User: The target is the copper chaperone PCu(A)C from Henriciella.

Target sequence: MRLAALFLAPALLAACQPASTASDGEPVLSYTDAFIMAPIAGRDITMGGIEITVEGGDVRLTGVSSDVATTVETHSMAMVDDRMQMRPVDGWDLKAGDTLKLDRGGDHLMFFGVDEALAAGDTANITFYFDVAGREEPLTLEAEAEVRAQGE

Starting minibinder: MIKYHWEDEETLNVTATAKVKNKKELLKVIQEIADAGAEEWKKRLPDADYDMFGMVEKDEDDEKDTYIFNFQIERR

Reply: None of these binders has been made or tested; all structures and binding effects are predictions.

User: Would the binder's D35G variant bind less well than the starting design?

Reply: Yes, it is predicted to bind less well. Binder D35 hydrogen-bonds to target H108 and packs against H108 and M110. Glycine has no side chain to do either, and the model cannot place this variant reliably. The starting design stays.

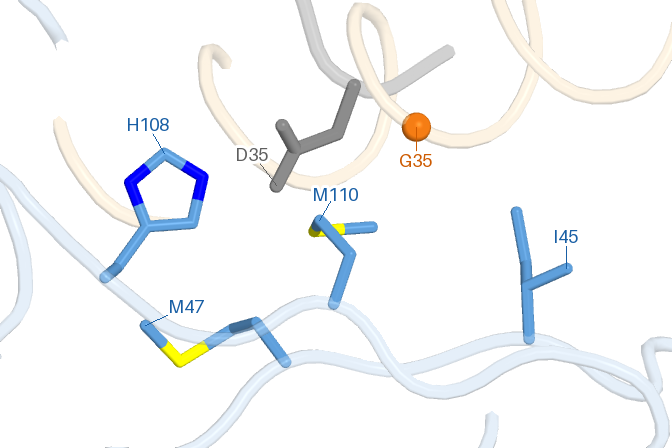
D35G near target H108 and M110, with the old side chain gray, the new residue orange and the target's residues blue. The close-ups each come from a single predicted structure, whose polar contacts are dashed; only those that persist from model to model count as bonds in the text.

User: Any binding benefit from Q31M, F53L and R76V?

Reply: None, the set is a predicted liability. Binder Q31 hydrogen-bonds to the target's G105 backbone, which methionine cannot mimic. F53 rests on target R83 and Q85, while R76 sits near the like-charged target R87. No dependable pose emerges, and the three effects cannot be separated.

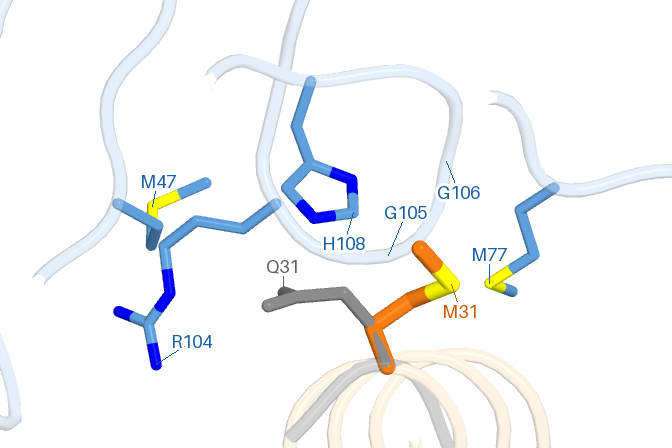
Q31M, laid onto the earlier design's pose, near target G105 and H108.

User: Do K28T, E32Q and K42Y make the binder stick better?

Reply: Yes, predicted binding improves greatly. On the binder's helix, T28 replaces a charge clash with target R104 by a hydrogen bond. Q32 gives up a salt bridge to R104 and bonds to target Q150. Y42 trades a salt bridge with target E73 for a hydrogen bond and packing, still touching target F112. All three carry forward, sharing the credit.

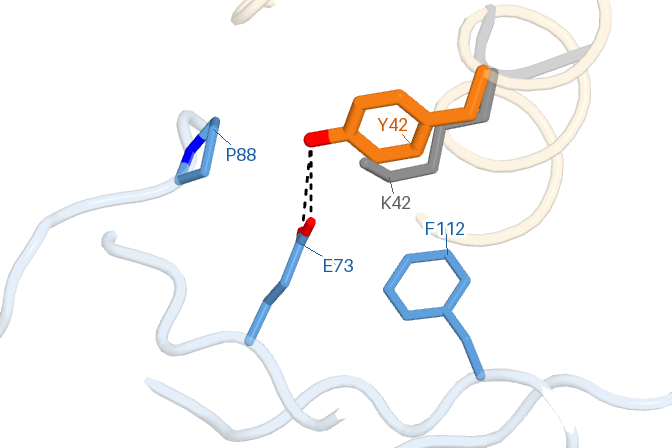
K42Y beside target E73 and F112.

User: Do A34L, Y42V and D49F disrupt association?

Reply: Yes, severely in the prediction, leaving no trustworthy pose. Binder A34 lies against target M86, where leucine may be too bulky. Valine cannot reproduce Y42's hydrogen bond to target E73, and F49 puts a large ring in the loop touching target P88. Any of them could be responsible.

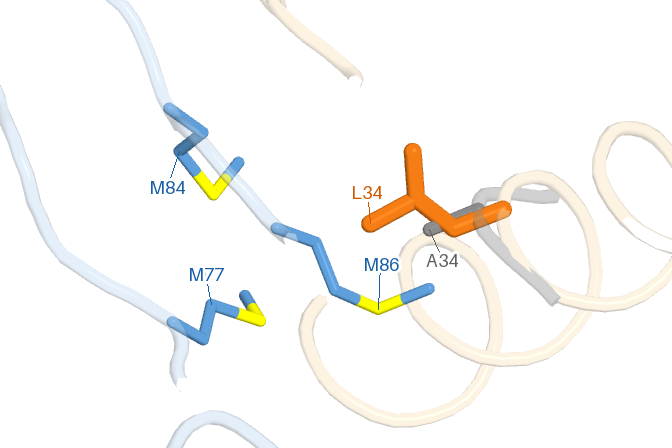
A34L near target M77, M84 and M86.

User: After D51E, M55L and R76F, does binding go down?

Reply: Yes, modelled binding goes down. On the binder's strand, the longer E51 loses the salt bridge to target R87, while L55 still packs on target D82 and R83. F76 removes a charge clash with R87 but also a hydrogen bond to the target's P88 backbone. The lost polar contacts may be the cost.

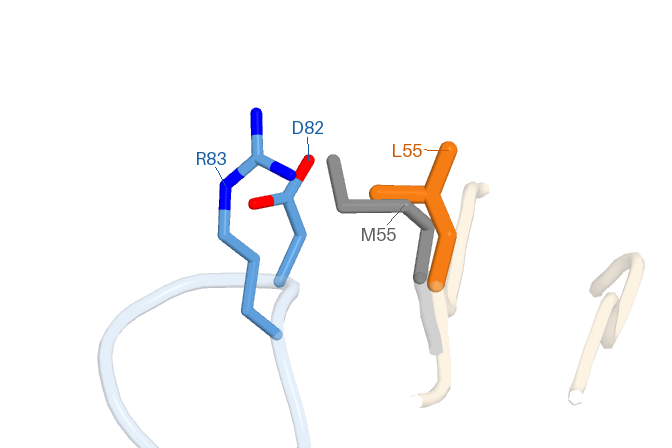
M55L against target D82 and R83.

User: Would the A36I, E39Q, G54A variant bind less well than the best design so far?

Reply: Yes, less well by prediction, despite local gains. Binder I36 packs on target R43, Q39 hydrogen-bonds to target R43 and D44, and A54 keeps the backbone bond to target M84. However, binder Q31 and D35 lose their bonds to target G105 and H108, suggesting that the helix shifts.

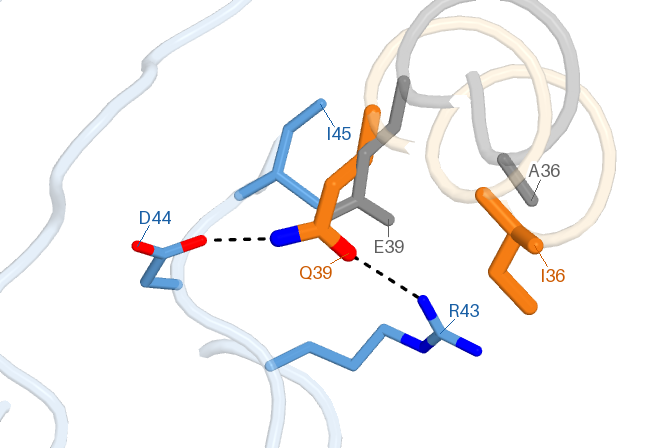
E39Q and A36I near target R43, D44 and I45.

User: Any benefit from Y4Q, V56Y and R76M?

Reply: None, they are a large predicted liability. Binder position 4 has no steady contact either way. Y56 packs on target M84 but loses valine's backbone bond to target D82, perhaps loosening the strand pairing. M76 drops the bond to target P88, and binder Q31 and D35 again lose theirs.

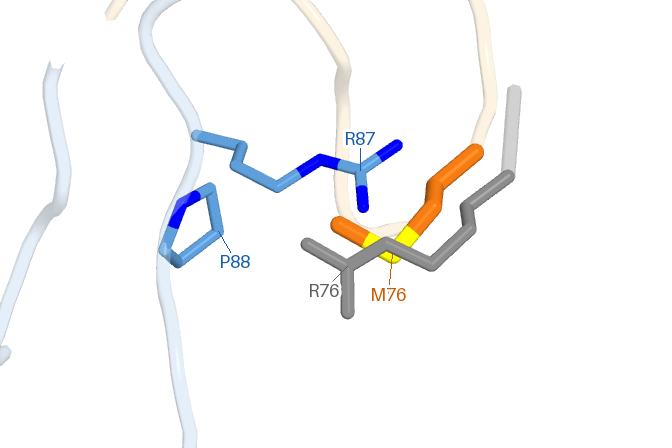
R76M beside target R87 and P88.

User: Does D35G make the best design so far stick better?

Reply: Yes, here it improves predicted binding and is kept. The bond to target H108 goes, and G35 only grazes target I45, M110 and F112. Elsewhere, binder I2, L27 and T28 gain packing on target R43, G105 and M37. Perhaps the helix, now carrying T28, Q32 and Y42, settles better without aspartate. The same mutation hurt the starting design, so context matters.

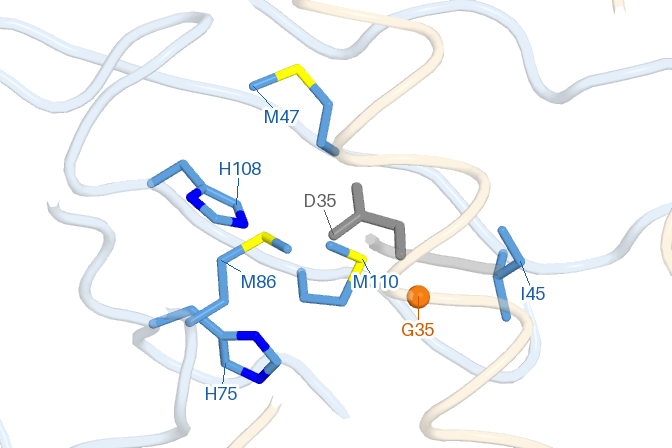
D35G near target I45, H108 and M110.

User: Do T28R and A36Q disrupt association?

Reply: Yes, the modelled disruption is large. Binder T28 packs on target M37 and M47 and hydrogen-bonds to R104. Arginine abandons all three for target Q150, possibly being too long for that spot. Q36 gains a bond to target R43, but binder Q32 loses its bond to the target's A38 backbone.

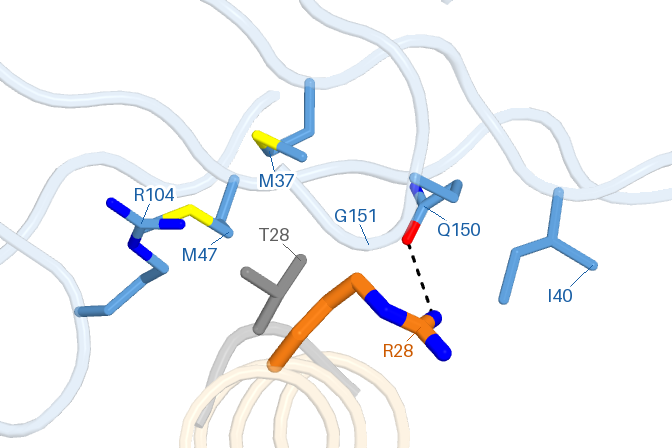
T28R among target M37, M47, R104 and Q150.

User: With Y4W, N22L and K24R, does binding fall?

Reply: Yes, it is predicted to fall sharply. Binder W4 loses tyrosine's hydrogen bond to target R43, and R24 brings positive charge close to target R104. L22, like the asparagine, hardly reaches target G151. Repulsion and lost bonds, again including that of binder Q32, may contribute.

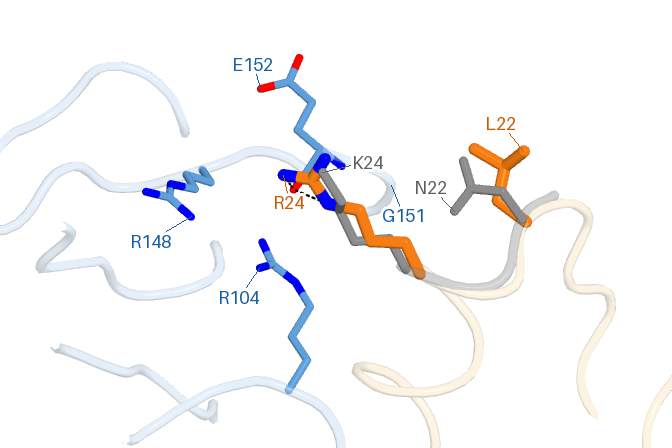
K24R and N22L near target R104 and G151.

User: Would the binder's A38F variant bind less well?

Reply: Yes, predicted binding is weaker. The alanine packs on target F112, and phenylalanine keeps that contact while adding target H75. The contacts don't explain the loss, though the ring may crowd a tight space.

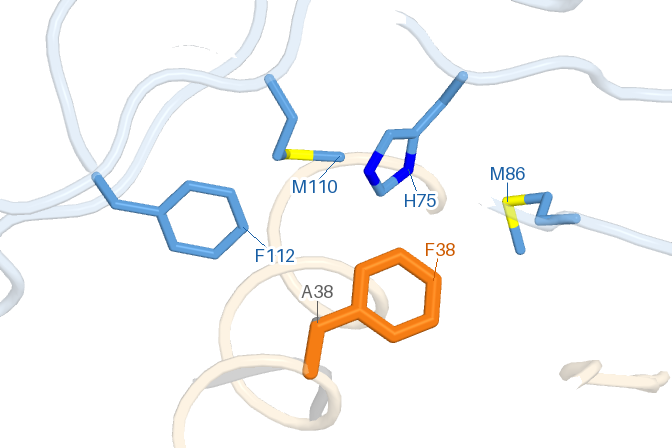
Binder A38F beside target H75 and F112.

User: Any benefit from A38S?

Reply: None, it is also a predicted liability. Serine only brushes target F112, and binder Y42 loses its hold on target E73. With both a larger and a more polar residue faring worse, this position appears to suit a small nonpolar one.

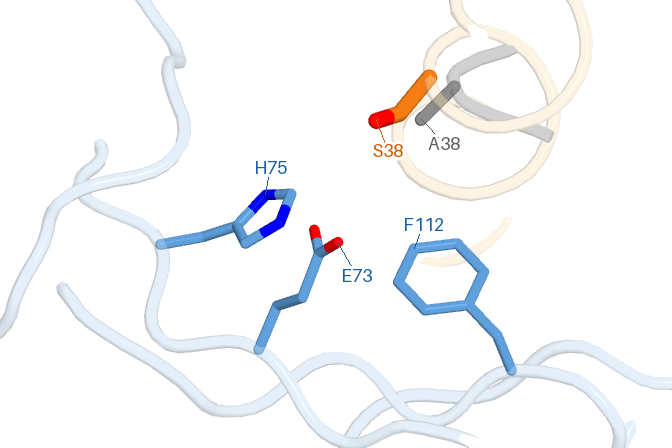
Binder A38S near target E73, H75 and F112.

User: Do Y4K, L27A and D51S help the binder stick?

Reply: No, computed binding gets much worse. Binder K4 loses the bond to target R43, A27 no longer reaches target G105, and S51 gives up the salt bridge to target R87. Binder T28 also loses its bond to target R104. These losses plausibly add up.

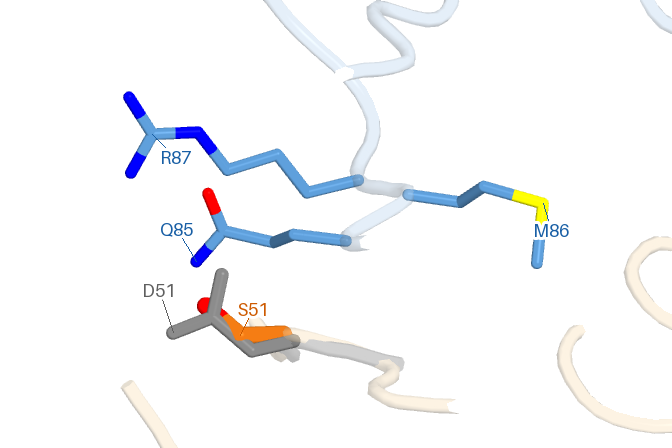
D51S near target Q85, M86 and R87.

User: Do T28Y, E39Y and Y42K disrupt association?

Reply: Yes, strongly in the model. Binder Y28 gains hydrogen bonds to target T46 and the A38 backbone, but may displace binder Q32, which loses its bonds to target A38 and Q150. Y39 loses packing on target I45, and K42 returns to a salt bridge with target E73. New contacts can come at a neighbour's expense.

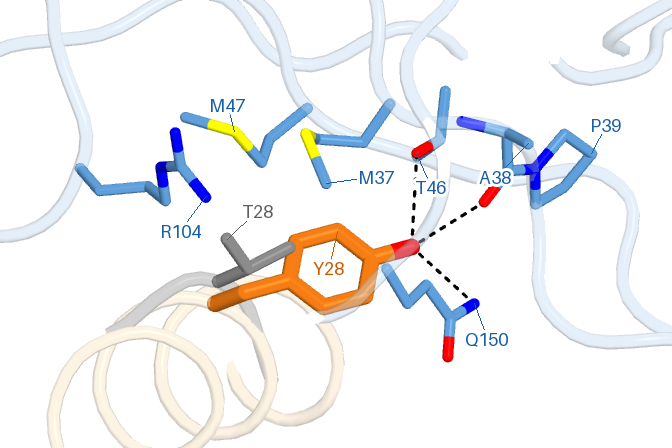
T28Y among target M37, A38, T46 and Q150.

User: After D49T and M52V, does binding drop?

Reply: No, predicted binding rises, and both carry forward. Their own contacts hardly explain it: binder T49 still just skims target P88, and V52 keeps the backbone bond and packing with target M86. Nearby, binder Y50 gains a hydrogen bond to target E73 and D51 packs on target R87. Valine favors strands, so it may steady this segment, but neither mutation is tried alone.

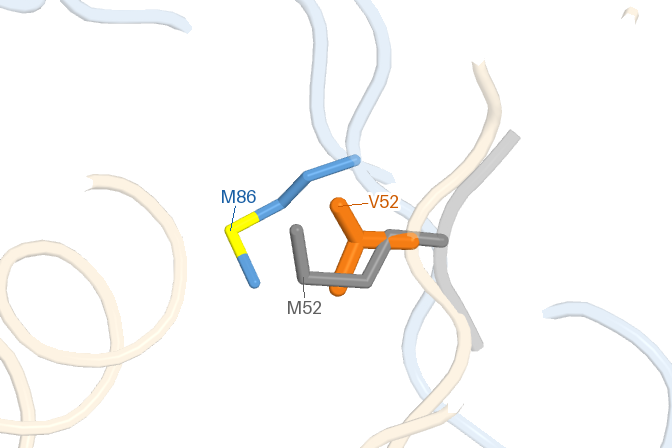
M52V against target M86.

User: Would the Y4F, A36I variant bind less well than the best design so far?

Reply: No, it is expected to bind about as well. Binder F4 lacks the hydroxyl that bonds to target R43, while I36 adds packing on target R43 and I45. Binder Y50 also loses its bond to target E73. Gains and losses may cancel, and neither mutation is kept.

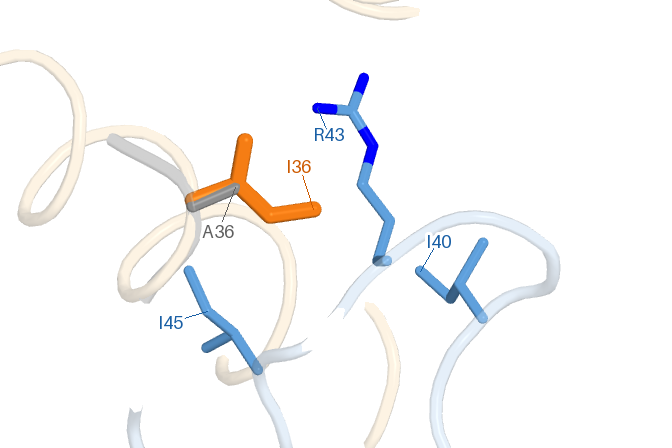
A36I near target I40, R43 and I45.

User: Any benefit from A36I alone?

Reply: No predicted benefit or harm, so it is not kept. Isoleucine again packs on target R43 and I45, but binder Y4 loses its bond to R43 anyway. The two positions may compete for that arginine.

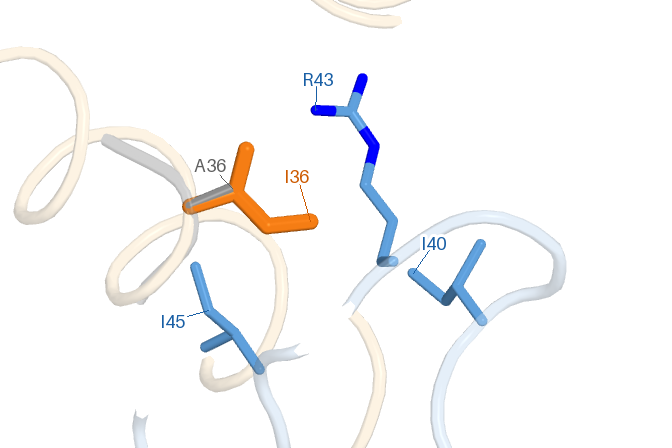
A36I beside target R43 and I45.

User: Do Q31M and Y42E make the binder stick better?

Reply: No, predicted binding becomes far worse. Binder Q31 hydrogen-bonds to target H108 and the G105 and G106 backbone; methionine keeps much of the packing but none of those bonds. E42 replaces tyrosine's bond and packing with a negative charge beside target E73. Both plausibly hurt.

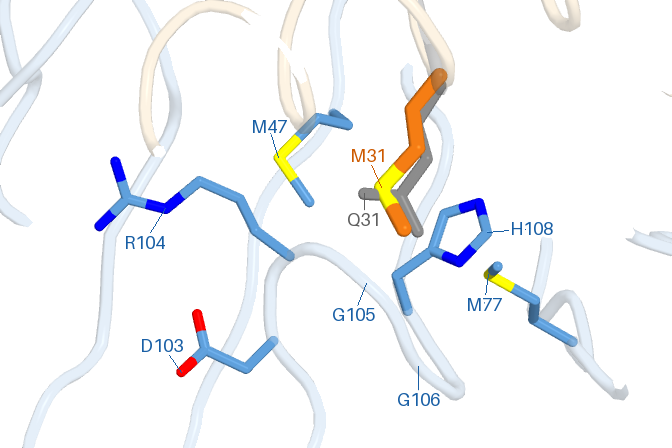
Q31M among target G105, G106 and H108.

User: Which design is best overall, and what does this target want?

Reply: The best combines K28T, E32Q, D35G, K42Y, D49T and M52V. It has a confidently modelled interface and is predicted to bind far better than the start.

Final sequence: MIKYHWEDEETLNVTATAKVKNKKELLTVIQQIAGAGAEEWYKRLPDATYDVFGMVEKDEDDEKDTYIFNFQIERR

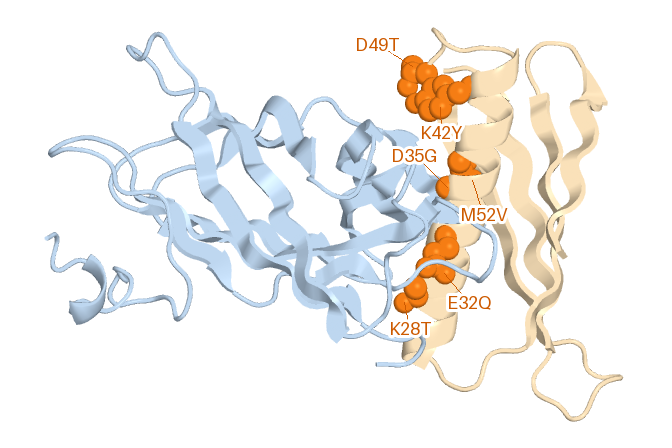
The final complex, with the target pale blue, the binder pale orange and side chains that differ from the start as orange spheres.

The predictions favor a helix and a strand working together. On the binder's helix, they favor compact T28 by target M37 and R104, glutamines at 31 and 32 that bond to the target's backbone, and Y42 against target E73 and F112. Small residues suit binder positions 34, 35 and 38, although glycine at 35 helps only in the remodelled helix.

On the binder's strand, they favor V52 and G54 pairing with the backbone of target M86 and M84, D51 bridging to target R87, and Y50 bonding to target E73.

They disfavor bulk at binder 28 and 38, methionine at 31, added positive charge near target R104 and negative charge beside target E73. Apart from binder positions 35, 36 and 38, these preferences are inferred from contacts and from mutations made in groups.